# Reshaping a nanobody against a bacterial DUF4926 protein

A tyrosine on a strand of the target, a bacterial DUF4926 domain-containing protein, offers a binder both an aromatic face and a hydroxyl. The rest of the site mixes hydrophobic and acidic residues across strands and loops.

Target sequence: MKFKLYQEVVLLSDILEKNLKKGDIATVIDFHPSKHTADGYSLEVFNALGDTIAVLTLPESGIDELKESEVLSIRVLENI

Starting nanobody: QVQLVESGGGLVQPGRSLRLSCAASGYTISKSMSAWYRQAPGKQRELVASIFAAGHTGYADSVKGRFTISRDNGKNTVYLQMNSLKPEDTAVYYCNVRKRGYWGQGTQVTVSS

All structures and outcomes here are computed predictions, untested by experiment. Numbering is sequential along each chain rather than by an antibody scheme, and residues are the binder's unless assigned to the target.

At the start, CDR2 lies against the target's strands, while CDR1 and CDR3 meet the target loop from L49 to T52. Each candidate is built on the best design so far, and only improvements carry forward.

## Candidate 1

The model says S to V at position 50 strengthens the interface. This CDR2 serine only grazes target Y6, whereas valine rests against it. The added nonpolar contact appears to outweigh a lost hydrogen bond from the Y59 backbone to the same tyrosine. V50 is kept.

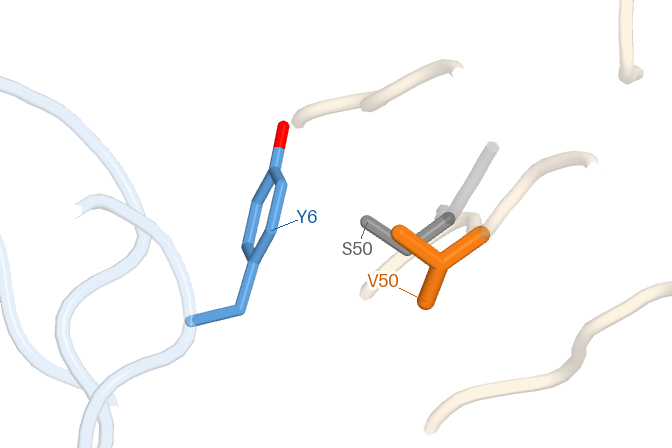
S to V at position 50 beside target Y6, with the old side chain gray, the new one orange and the target blue. The close-ups each come from a single predicted structure, whose polar contacts are dashed; the text counts only contacts that most of the models share.

## Candidate 2

With G to R at position 101, the predicted interaction is essentially unaffected. The CDR3 glycine has no lasting contact, and arginine reaches target L49 without evident benefit. G101 stays.

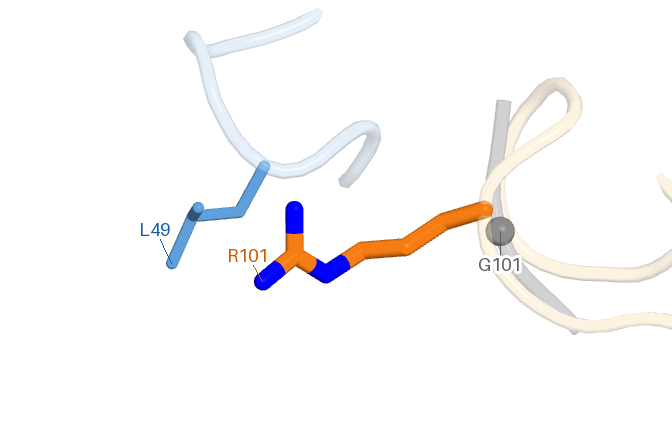
G to R at position 101, with target L49.

## Candidate 3

Following F to I at position 52, predicted binding is sharply reduced. The CDR2 phenylalanine spans target Y6, T27, I29 and E44, but isoleucine retains only I29. Nearby, A53, A54 and H56 also lose contacts. A branched chain probably cannot cover the strands as a flat ring does.

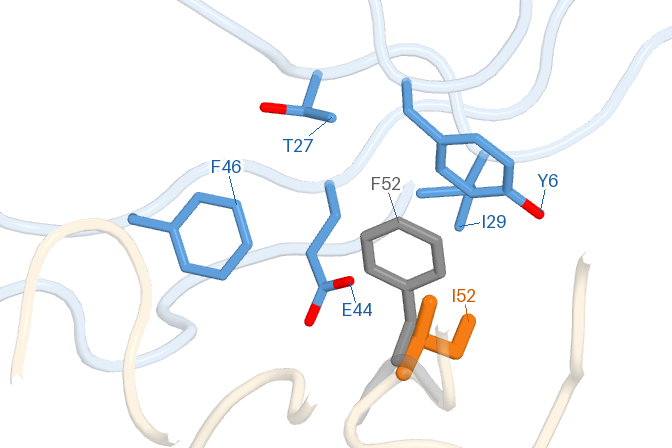
F to I at position 52, with target Y6, T27, I29 and E44.

## Candidate 4

Binding-wise, H to N at position 56 is a predicted improvement. Histidine in CDR2 leans on target I29 and D30. Asparagine keeps the first contact and hydrogen-bonds to the aspartate, a natural partner for an amide donor, which may explain the gain. N56 joins V50.

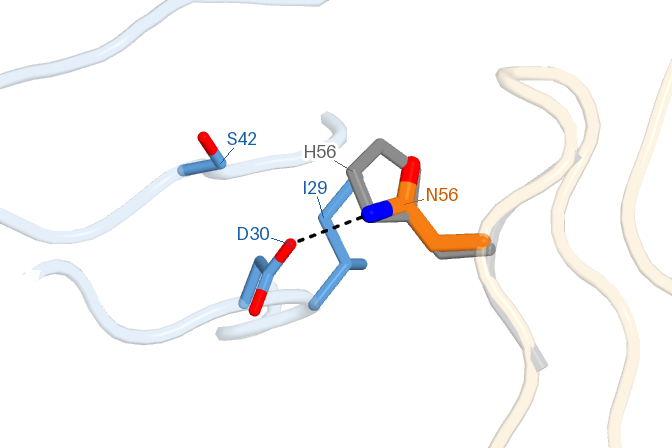
H to N at position 56, with target I29, D30 and S42.

## Candidate 5

The model says S to H at position 32 greatly weakens the interface. This CDR1 serine hydrogen-bonds to the backbone of target G50; histidine lies against target D51 instead. Hydrogen bonds from Y27, K31 and A54 also disappear, suggesting that the ring disturbs a close fit.

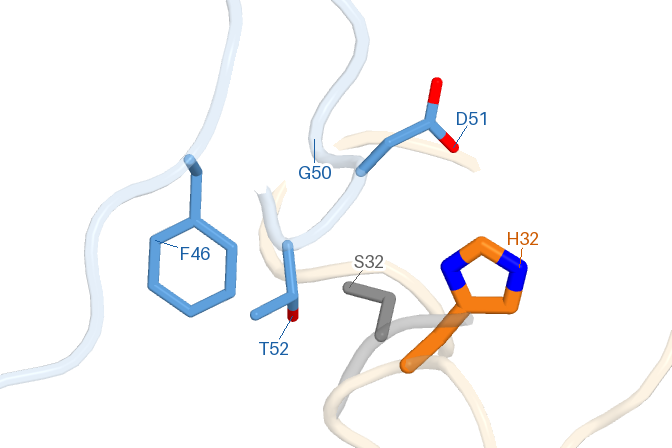
S to H at position 32, with target G50, D51 and T52.

## Candidate 6

With Y to W at position 27, interaction is expected to be strongly disfavoured. The CDR1 tyrosine hydrogen-bonds to target D51, while tryptophan merely rests against it, and K99 loses a salt bridge to target E8. Aromatic bulk seems a poor substitute for a well-placed hydroxyl.

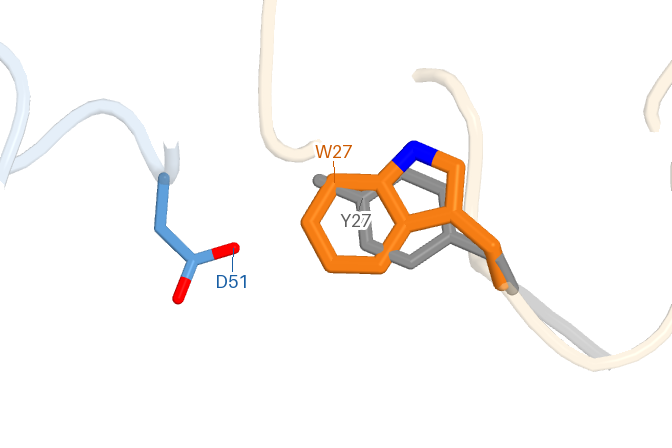
Y to W at position 27, with target D51.

## Candidate 7

Following R to E at position 98, computed binding falls steeply. The CDR3 arginine lies along target L49 and G50, hydrogen-bonds to that leucine's backbone and forms a salt bridge with target D51. The glutamate variant cannot be placed reliably; loss of these interactions, perhaps compounded by charge repulsion, is a plausible cause.

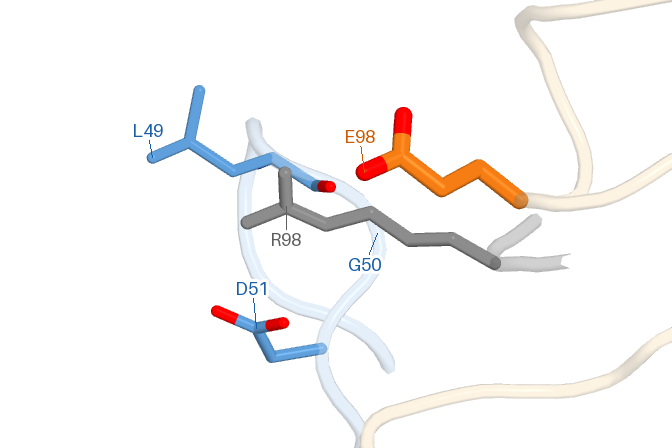
R to E at position 98, with target L49, G50 and D51.

## Candidate 8

In modelled binding, the variant with S to G at position 32 is severely impaired. Glycine lacks the hydrogen-bonding hydroxyl and only brushes target G50 and T52. K99 loses contact with target G50, and R100 its salt bridge to target E8. Smallness alone apparently does not suffice.

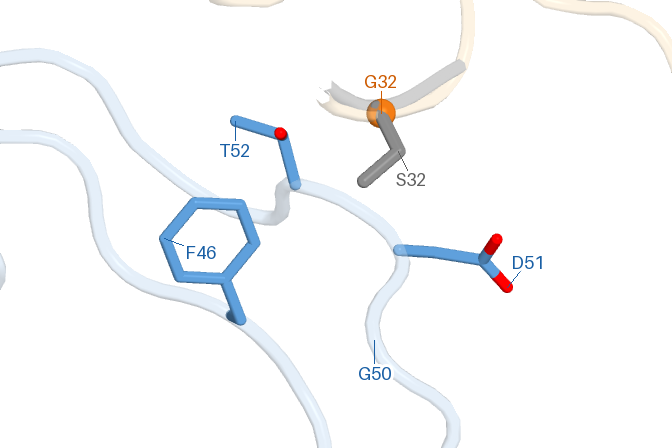
S to G at position 32, with target G50, D51 and T52.

## Candidate 9

The model says F to I at position 52, now alongside N56, greatly weakens the interface. In place of the ring's broad contact with the strands, there is this time no dependable arrangement of the complex.

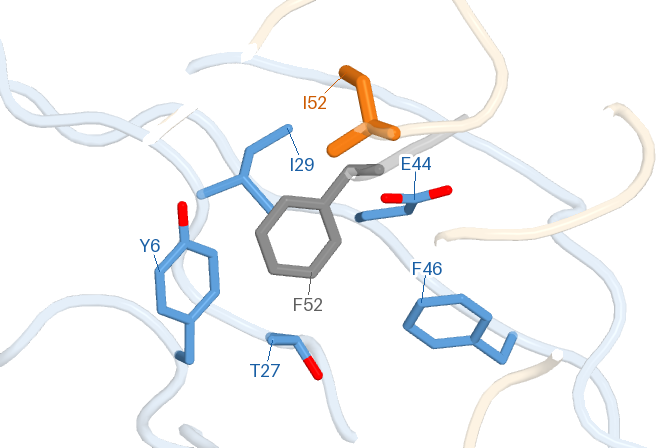
F to I at position 52, with target Y6, I29, E44 and F46.

## Candidate 10

With F to V at position 52 and T to V at position 57, predicted interaction is heavily disfavoured. V52 reaches only target I29, and position 57 skims target Y6 either way. L47 gains contact with that tyrosine, but A54 and N56 lose contacts. The missing ring is the likelier cause, though neither replacement is tested alone.

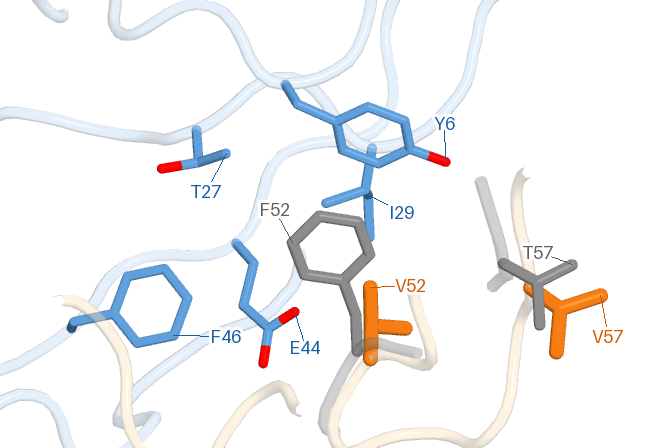
F to V at position 52 and T to V at position 57, with target Y6, T27 and I29.

## Candidate 11

Following S to N at position 32, predicted binding is greatly reduced. Serine's bond to the target G50 backbone gives way to an uncertain binding geometry. Asparagine can also donate hydrogen bonds, but may be too large for this spot.

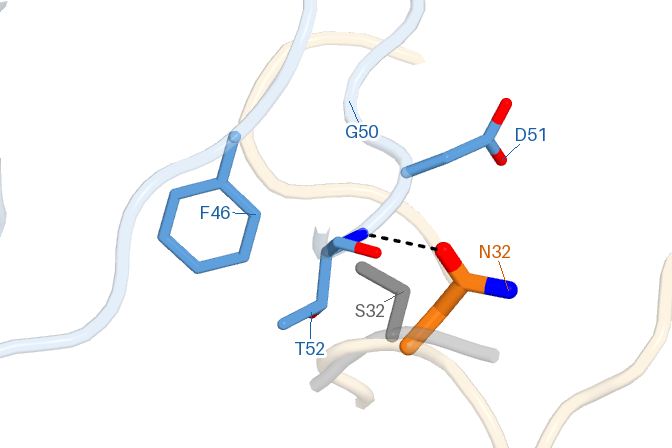
S to N at position 32, with target G50, D51 and T52.

## Candidate 12

Binding-wise, the variant with G to F at position 58 and R to G at position 100 is predicted to be greatly improved. Where the CDR2 glycine hardly meets target Y6, phenylalanine covers target L5 and Y6. M33 and framework L47 also settle against that tyrosine. In CDR3, G100 gives up arginine's salt bridge to target E8 and makes no stable contact.

A hydrophobic cluster around the tyrosine could explain the gain, but the credit cannot be divided between the replacements. Both enter the best design so far.

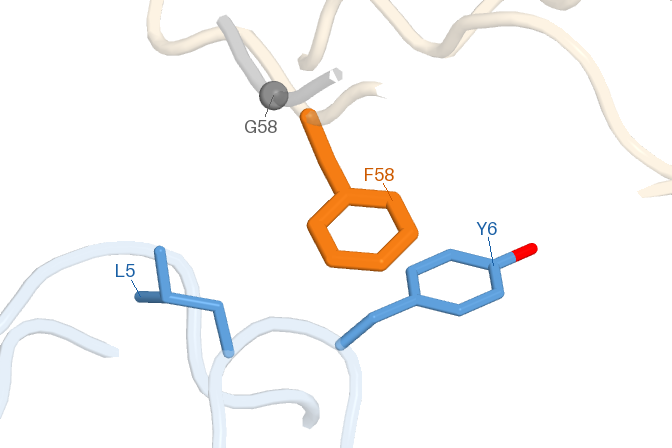
G to F at position 58, with target L5 and Y6.

## Candidate 13

The model says F to D at position 52 severely weakens the interface. No trustworthy placement emerges. Aspartate removes the ring and would put a negative charge near target I29 and E44, probably suiting neither.

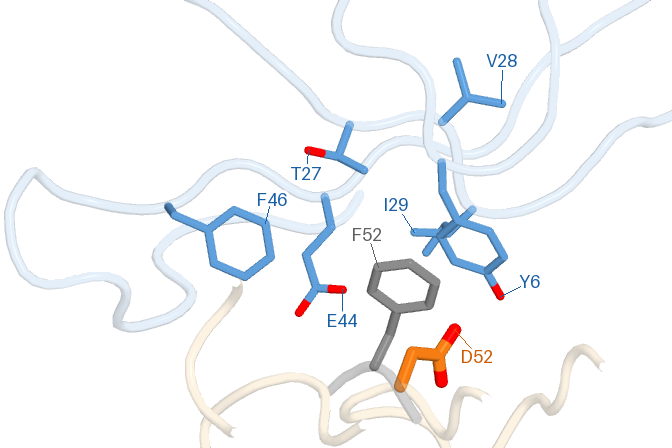
F to D at position 52, with target Y6, I29, E44 and F46.

## Candidate 14

With Y to H at position 27 and A to S at position 54, interaction is expected to be strongly disfavoured. Histidine loses tyrosine's hydrogen bond and scarcely reaches target D51, while S32 and K99 lose their contacts with target G50. S54 preserves alanine's backbone bond to target E44 and contact with target V55, and adds a side-chain bond to that glutamate. The contacts point toward position 27, though the pair leaves this unproven.

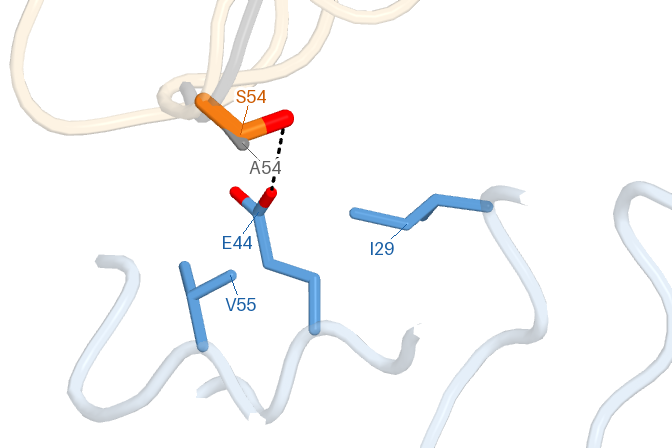
A to S at position 54, with target I29, E44 and V55.

## Candidate 15

Following S to R at position 32 and F to M at position 52, computed binding drops sharply. Long, flexible chains replace the hydroxyl at the target's loop and the ring on its strands. The complex is too uncertain to read, and either replacement could be responsible.

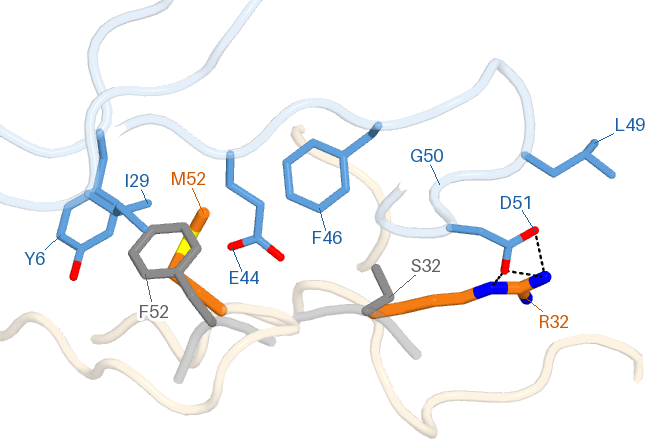
S to R at position 32 and F to M at position 52, with target Y6, I29, G50 and D51.

## Candidate 16

In predicted binding, the variant with F to Y at position 58 is about unchanged. Both rings sit against target L5 and Y6, so the hydroxyl seems tolerated without adding much. F58 stays.

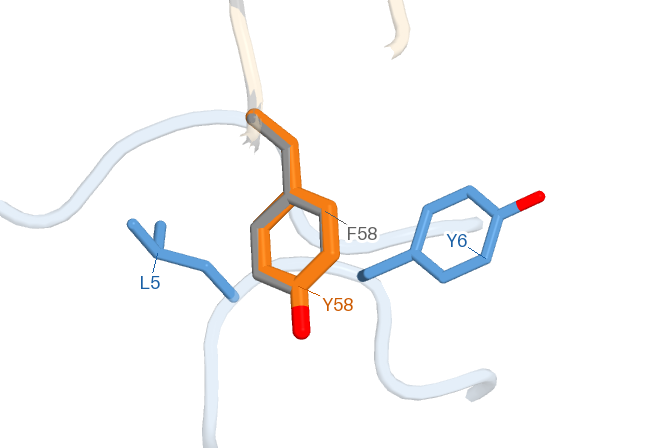
F to Y at position 58, with target L5 and Y6.

## Candidate 17

The model says F to L at position 52 with A to V at position 54 greatly weakens the interface. No reliable structure is available to separate their effects. Leucine may cover the strands less well than the ring, and valine may crowd alanine's place beside target E44 and V55.

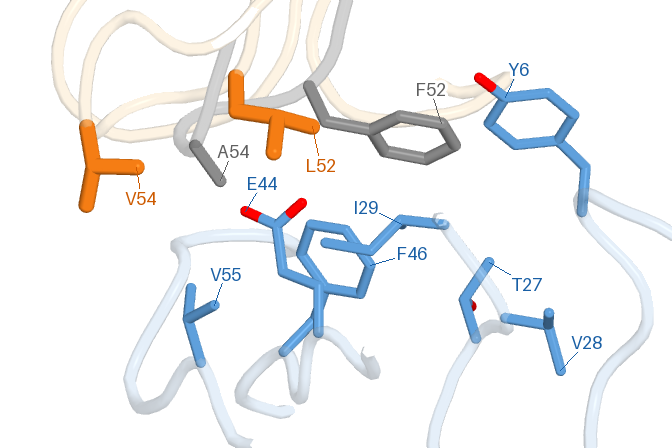
F to L at position 52 and A to V at position 54, with target Y6, I29, E44 and V55.

## Candidate 18

With R to V at position 98, predicted interaction is strongly disfavoured. Arginine's hold on target L49, G50 and D51 gives way to an unresolved placement. Since a neutral residue fails as well as an acidic one, arginine's reach and positive charge probably matter in themselves.

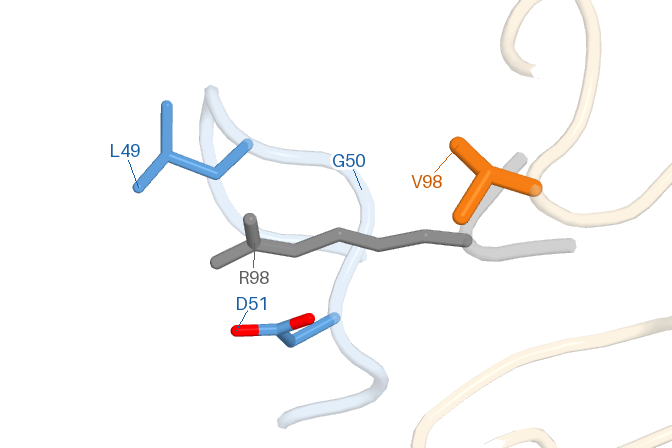
R to V at position 98, with target L49, G50 and D51.

## The resulting design

Candidate 12 is the best overall, carrying V50, N56, F58 and G100. It is predicted to bind far better than the start, with a confidently modelled interface.

Final sequence: QVQLVESGGGLVQPGRSLRLSCAASGYTISKSMSAWYRQAPGKQRELVAVIFAAGNTFYADSVKGRFTISRDNGKNTVYLQMNSLKPEDTAVYYCNVRKGGYWGQGTQVTVSS

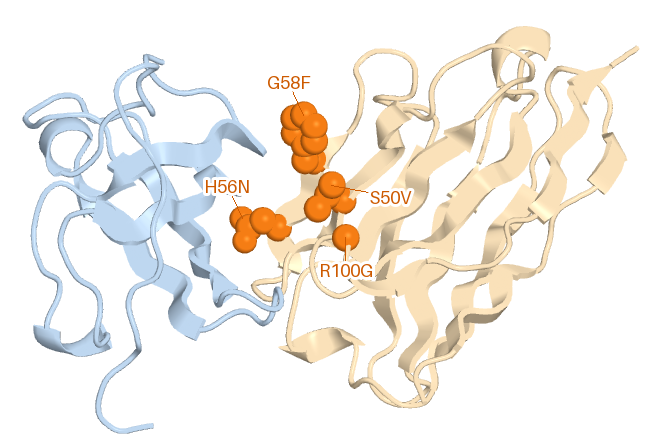
The final complex, with the target pale blue, the binder pale orange and side chains that differ from the start as orange spheres.

## What this target wants from a binder

On the target's strands, the predictions favour a broad ring at position 52 and nonpolar company for target Y6. V50 helps alone, and phenylalanine or tyrosine serves about equally at 58, although a ring there is only examined alongside G100. At 56, they prefer an amide that can hydrogen-bond to target D30.

At the target's loop, they favour precise polar contacts: tyrosine at 27 and arginine at 98 for target D51, and serine at 32 for the target G50 backbone. Arginine at 100 appears dispensable in the final design, where K99 pairs with target E8.

They argue against aliphatic or acidic residues at 52, enlarging or removing the side chain at 32, tryptophan and possibly histidine at 27, and a short hydrophobic or acidic residue at 98.